# Refining a minibinder against an ester cyclase

The starting design was a 63-residue, three-helix minibinder that lay against the helices and strands of an ester cyclase from Chloroflexota. All structures were computed models, and all binding outcomes were predictions drawn from them rather than measurements.

Target sequence: MRRGDFNKKNVDALGDFLAEDIVDHNPPPNVEPGIAGIKVMFREFFAAFPDMSVQVDDLIAEGDKVVMRVTTTGTHQGDFMGIAATGKKVSFGEIHILRIADGKMAEHWGVEDQMGMMQQLGVIPS

Starting binder sequence: MFNPIVAVILLLLENPDFLKGLAEFVREDRAARDSSGSTAEERRRFRRELLRALQEFMERMRR

Here is the predicted structure of the unmutated complex.
Amino acid sequence: MRRGDFNKKNVDALGDFLAEDIVDHNPPPNVEPGIAGIKVMFREFFAAFPDMSVQVDDLIAEGDKVVMRVTTTGTHQGDFMGIAATGKKVSFGEIHILRIADGKMAEHWGVEDQMGMMQQLGVIPS
Amino acid sequence: MFNPIVAVILLLLENPDFLKGLAEFVREDRAARDSSGSTAEERRRFRRELLRALQEFMERMRR
Repeated sequence: MRRGDFNKKNVDALGDFLAEDIVDHNPPPNVEPGIAGIKVMFREFFAAFPDMSVQVDDLIAEGDKVVMRVTTTGTHQGDFMGIAATGKKVSFGEIHILRIADGKMAEHWGVEDQMGMMQQLGVIPS
Repeated sequence: MFNPIVAVILLLLENPDFLKGLAEFVREDRAARDSSGSTAEERRRFRRELLRALQEFMERMRR
């Protein structure tokens, strides 16, 4: 799949990857739970960072859990969370834990370097 | 506030076979643990082989 081909049709395939009753332990409070809310959040983020890319730096698996350490990059080219496009590039780390059940992601925990991202965008002092 | 799950969603959408590999790893590891006939050593070997296959798959996706 080409990096620039993420459209509404691709996002609508999330039911193939996410459990119907998926639990995300880090959602914003104003977003519908489950797959529907995840689609909205992804569309909003991708619209603001259409060149976003994720590199998996480490992968650890044990039992029904997978832990990933990743680096996310992108260029801020659209409105996001009330912040007008800055044109700035960001690169920040994340750690994710996924619980896999019945061939799908059933639970997600994650943390990301939000301070670093916001500093790179120039929204807060570095 | 951003939601970290978005990065995982991008990975899954860009690499649909990635989740299949993870799911197979988890399923095979669970089956090995639940089997009364497999030894701890056999399960450890199986897990190492499967994890290596996932890591090699991920390296190919970076290209």

The binder's F2, in the N-terminal loop, rested against target F45, F80 and M81. Helix 1 presented a run of aliphatic side chains to a largely hydrophobic surface that included target L14, I38, F42 and M68. Helix 2 ran from target F17 toward the loop at G63, while helix 3 covered target L59. Binder R33 and R47 formed salt bridges with target E62.

Each variant was made from the working design, the best one up to that point.

## Variant 1

The predicted effect of I9->L, L10->E and L19->R on binding, judged against the starting design, was a reduction. The variant could not be placed reliably, so only the old contacts offered clues. Binder L10 had lain against target F6, F42 and M52, and binder L19 against target F17 and K104. Adding charge at these mostly nonpolar sites probably cost more than the conservative change at position 9.

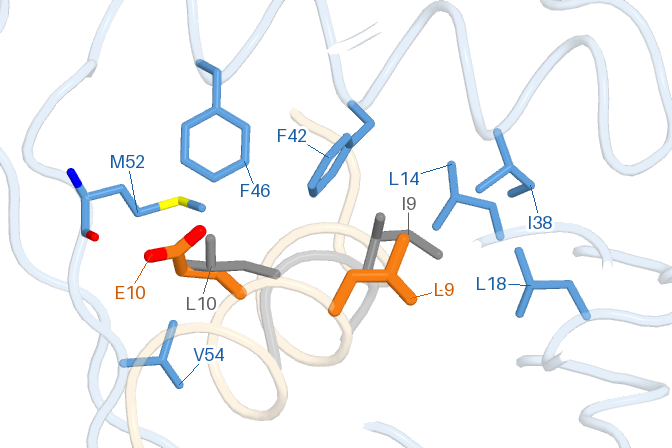
Binder L10->E and I9->L near target L14, I38, F42 and M52, with old side chains gray, new ones orange and target residues blue. These views use one predicted model apiece and draw its polar contacts as dashes; the text goes by what most predictions agree on, which may be fewer bonds.

## Variant 2

The A7->F and E14->Q variant was predicted to be less able to bind the target. Binder A7 had touched target V54, and binder E14 target F6. No dependable pose emerged, but a phenyl ring may have been too large for the space around the alanine methyl group.

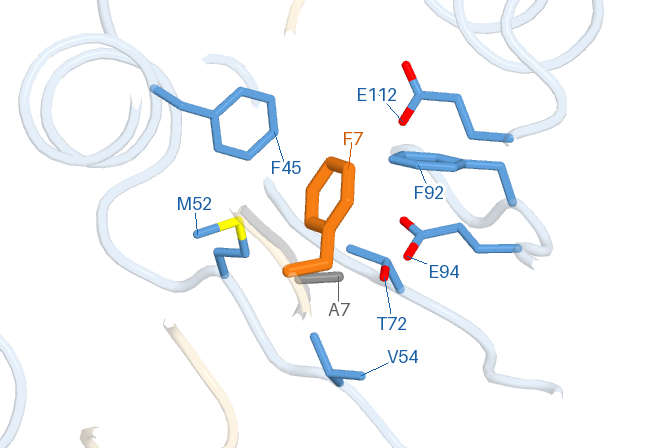
Binder A7->F among target F45, V54, F92 and E94.

## Variant 3

In silico, V8->N with P16->Y lowered affinity and left the binder's position uncertain. Binder V8 had nestled among target M68, H96, L98 and M105, where an asparagine amide would probably lose water without adequate replacement hydrogen bonds. Binder P16 had only grazed target F17, although its replacement could also have contributed.

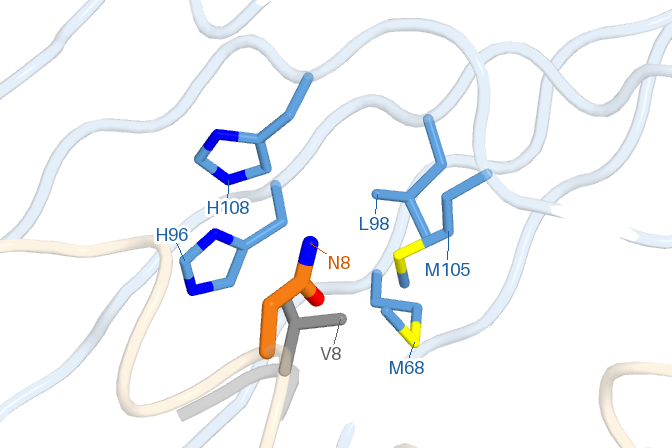
Binder V8->N beside target M68, H96, L98 and M105.

## Variant 4

With I9->L and F18->D, interaction with the target was predicted to be disfavoured. The complex had no well-defined arrangement. Binder F18 had leaned on target M68, and exchanging that ring for a short carboxylate seemed the likelier liability, since position 9 stayed hydrophobic.

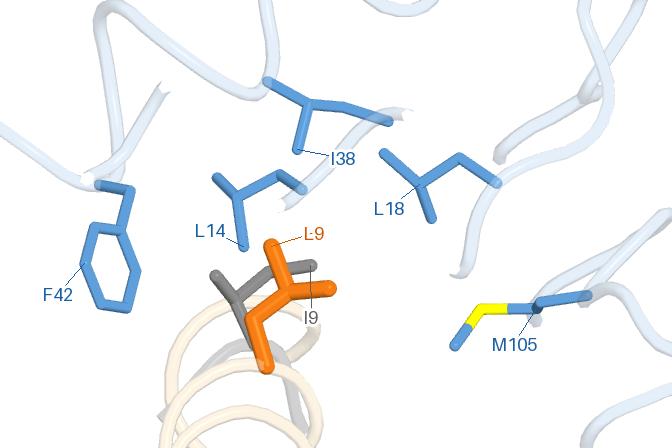
Binder I9->L among target L14, L18, I38 and F42.

## Variant 5

The computed effect of V6->A, E14->D and R62->K on binding was roughly neutral. Binder V6 had reached target M41, F42, F45 and M52, whereas alanine kept only F45. Binder D14 lost target F6, and binder K62 lacked the arginine's hydrogen bond to the backbone of target V56. The contacts did not explain why these losses were tolerated. The working design stayed unchanged.

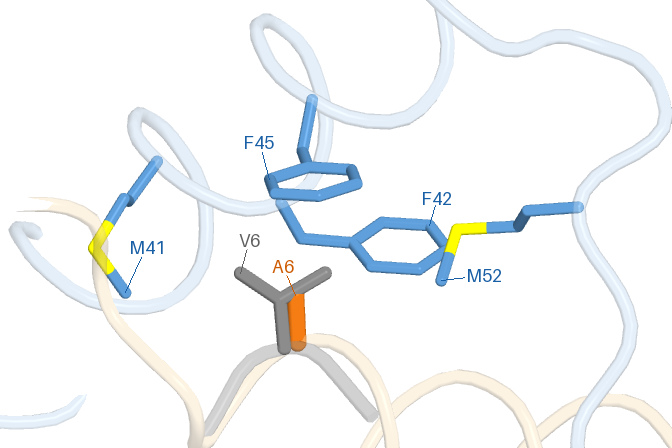
Binder V6->A facing target M41, F42, F45 and M52.

## Variant 6

L19->I with D29->N was expected to leave the binder about as able to bind as before. Isoleucine preserved the contacts with target F17 and K104 and added M105, while asparagine gave up the hydrogen bond to the backbone of target G63. The changes may have offset each other or mattered little, and neither was kept.

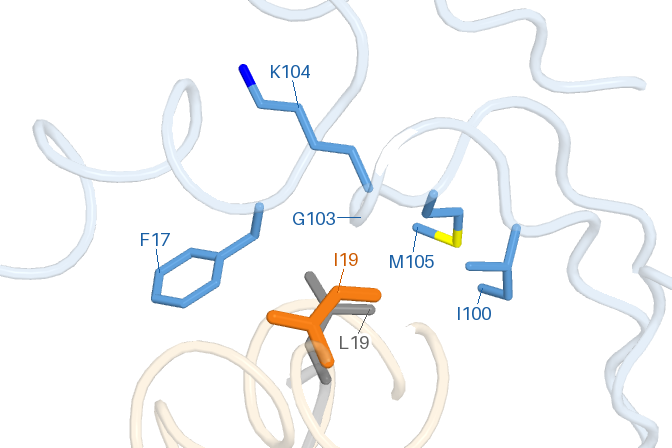
Binder L19->I near target F17, K104 and M105.

## Variant 7

In silico, M1->S with N3->F raised affinity for the target. Binder N3 had hydrogen-bonded to target D24. Phenylalanine lost that bond, retained target P28 and M41, and extended to F45, F80 and M81. Binder S1 only brushed target Q114, against which the methionine had rested. Burial of the new ring was a plausible source of the gain, although neither mutation was tested alone. Both entered the working design.

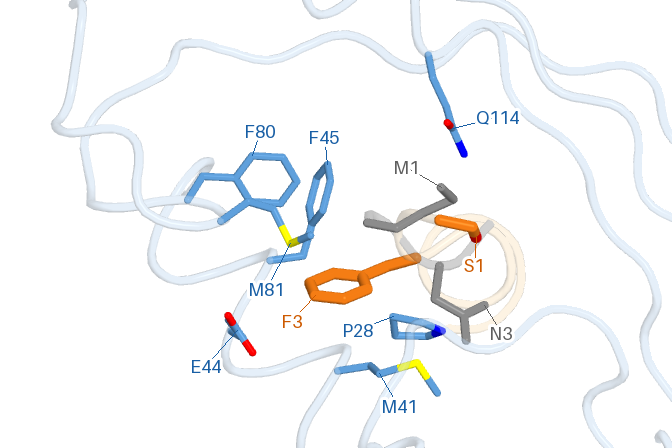
Binder N3->F and M1->S with target P28, M41, F45, F80, M81 and Q114.

## Variant 8

With P4->L, I5->M and L10->I, the modelled interaction was disfavoured relative to the new working design, and no reliable pose was found. Binder P4 had sat against target G110 and E112, binder I5 against a patch including target D24 and H108, and binder L10 against target F42 and M52. All three replacements were nonpolar, suggesting that side-chain shape, or proline's rigidity at the start of the helix, also mattered.

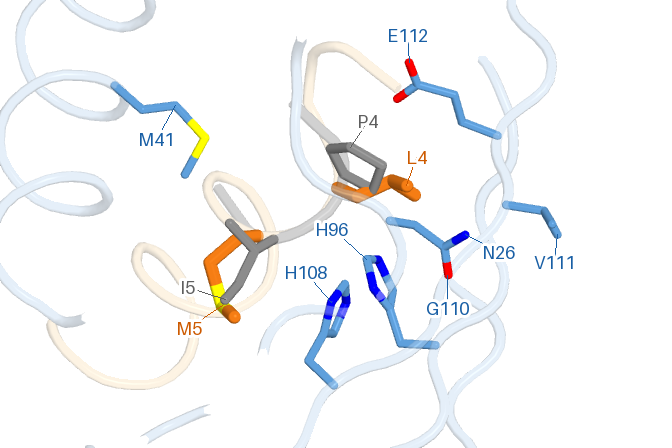
Binder I5->M and P4->L near target M41, H108, G110 and E112.

## Variant 9

The predicted effect of V6->L, A7->T and L19->F, judged against the working design, was an improvement. Threonine kept alanine's contact with target V54 and added a hydrogen bond to target E94, a good partner for a hydroxyl group. Binder F19 met the same target residues as the leucine had (F17, G103 and K104), but with a broader, aromatic face. Binder L6 held target M41 and F42 while losing F45 and M52. The contributions could not be separated, and all three mutations were carried forward.

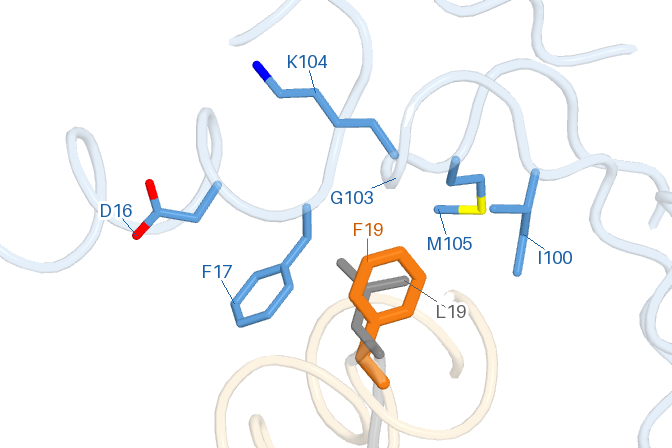
Binder L19->F beside target F17, G103 and K104.

## Variant 10

The T7->Y and M58->E variant was predicted to be far less able to bind. Tyrosine reached target F45, M52, T72 and F92 and hydrogen-bonded to E112, but lost the V54 contact and the bond to E94. Binder M58 had covered target V56 and L59, whereas glutamate only skimmed that strand. Crowding at position 7, consistent with variant 2, or lost hydrophobic cover at position 58 may have outweighed the new contacts.

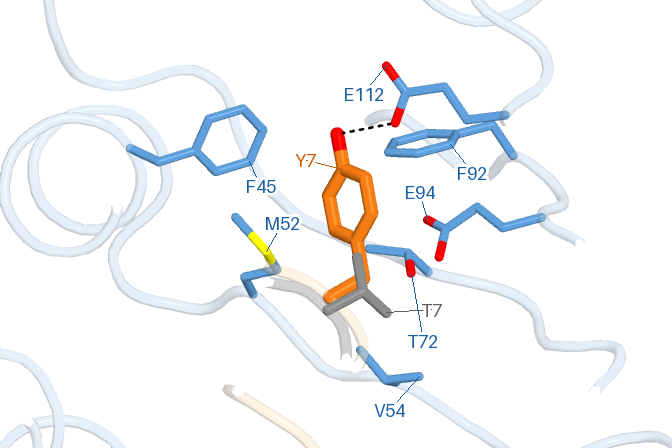
Binder T7->Y among target F45, M52, T72, F92, E94 and E112.

## Variant 11

In silico, L10->P with L11->F lowered affinity. Proline retained the contacts with target F42, F46 and M52, and phenylalanine added target V54 to V56 and M68, so contacts at these sites did not account for the decline. Proline lacks a backbone amide hydrogen and may have distorted helix 1; nearby, binder T7 lost target V54 and binder P4 lost target E112.

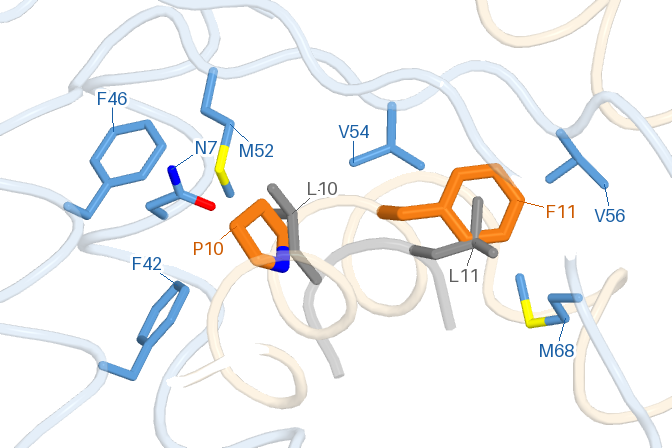
Binder L10->P and L11->F with target F42, F46, M52, V54, V56 and M68.

## Variant 12

With L22->M, D29->S and M61->A, the computed interaction was strongly disfavoured. Binder M22 kept target V66 but traded L59 for L98. Serine lost the aspartate's hydrogen bond to the backbone of target G63, and binder position 61 had no consistent contact before or after. Because variant 6 had tolerated losing the same bond, altered packing at position 22 was a reasonable, though unproven, explanation.

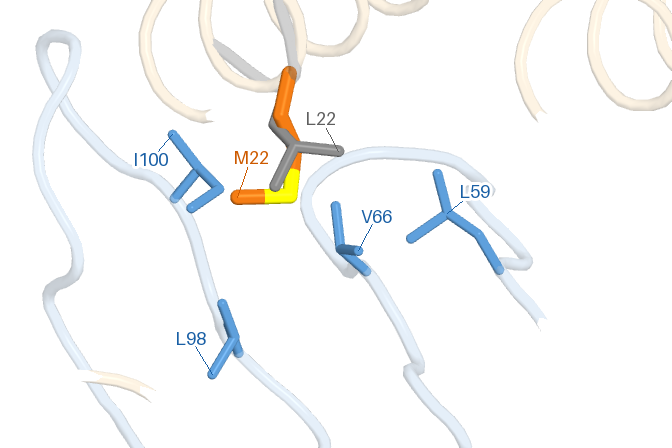
Binder L22->M among target L59, V66, L98 and I100.

## Variant 13

The predicted effect of I9->M and F19->Y on binding was a large reduction, and the model gave no trustworthy placement. Binder I9 had fitted against target L18, I38 and F42, where a longer, more flexible methionine might have sat poorly. Tyrosine may also have pushed an unpaired hydroxyl into the site formed by target F17, G103 and K104.

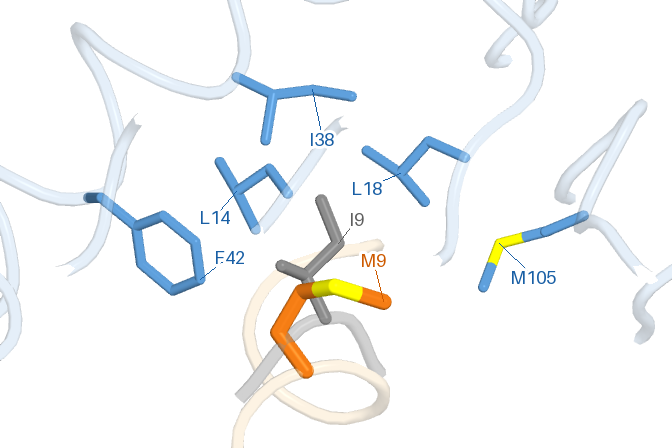
Binder I9->M near target L14, L18, I38 and F42.

## Variant 14

A23->N with L54->A was expected to leave the binder much less able to bind. Asparagine gained a hydrogen bond to the backbone of target G103, but the shortened side chain at binder position 54 scarcely reached target L59. The new bond, which would compete with water, probably could not repay the loss of leucine packing.

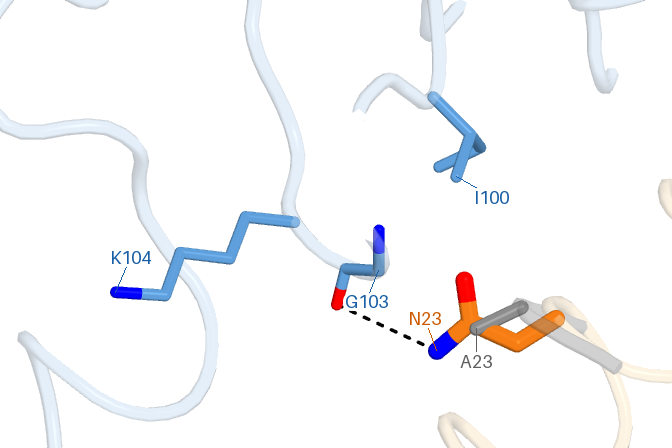
Binder A23->N beside target I100, G103 and K104.

## Variant 15

In silico, I9->L with F25->L greatly raised affinity, and the variant became the working design. Binder L9 kept target L18, I38 and F42 and regained L14, which the isoleucine had touched in the starting design. Binder L25 preserved the contact with target A61. Elsewhere, binder F3 gained target P27 and I38, and binder R47 hydrogen-bonded to the backbone of target A61, suggesting that the binder had settled differently.

I9->L had also appeared in variants 1 and 4. Their predicted losses therefore probably came from the accompanying charged mutations, although the background had since changed and I9->L was never isolated.

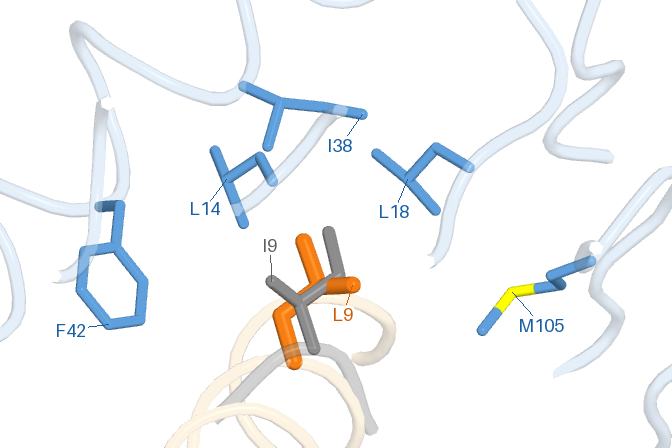
Binder I9->L with target L14, L18, I38, F42 and M105.

## Variant 16

With P4->G, I5->L and L11->V, interaction with the target was predicted to be strongly disfavoured. Glycine lost proline's contact with target G110 and made only glancing contacts. Binder L5 added target I22 and I38 and a backbone hydrogen bond to D24, while binder V11 added target V54. Meanwhile, binder F3 moved from target P27, P28 and I38 to F45 and F80. Glycine's flexibility may have loosened the start of helix 1, and the variant was discarded.

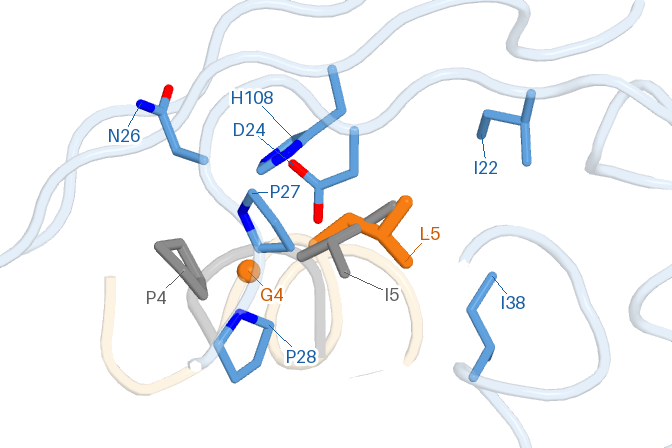
Binder I5->L and P4->G near target I22, D24, P28, I38 and H108.

## The final design

Variant 15 was the best overall, with a confidently modelled interface and far better predicted binding than the starting design. It carried M1->S, N3->F, V6->L, A7->T, I9->L, L19->F and F25->L.

Final binder sequence: SFFPILTVLLLLLENPDFFKGLAELVREDRAARDSSGSTAEERRRFRRELLRALQEFMERMRR

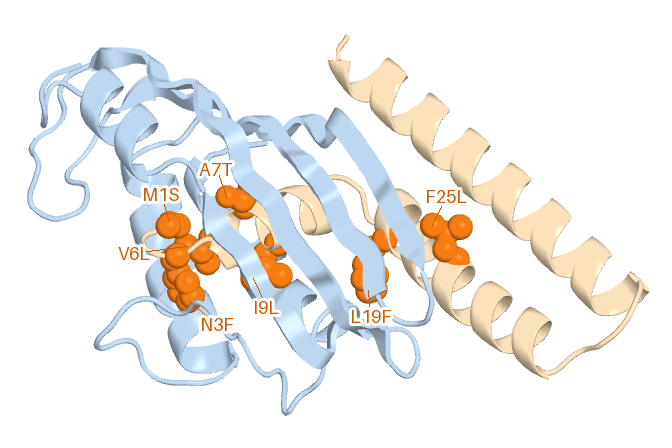
The whole final complex, with the target pale blue, the binder pale orange and side chains that differ from the start as orange spheres.

## What the predictions favoured

The predictions favoured a closely fitted hydrophobic interface centred on helix 1. Aliphatic binder residues L6, L9, L10 and L13 covered the target helices around L14, F42 and F46, while binder V8 and L11 met the strands around target M68. Phenylalanine suited binder positions 2 and 3, beside the target's loops, and position 19, beside target F17. Position 7 did best with a small threonine able to hydrogen-bond to target E94, and the best designs retained proline at position 4.

Along helices 2 and 3, the favoured pattern was nonpolar cover of target L59 by binder L22, L51, L54 and M58, with binder F18 against target M68 and binder L25 against target A61. Binder R33 and R62 supplied salt bridges to target E62 and D57.

Because mutations came in groups, the features to avoid remained inferences: charged or amide side chains at the hydrophobic binder positions 8, 10, 18, 19 and 58, aromatic rings at position 7, proline in the middle of helix 1, glycine at its start, and reduced packing against target L59.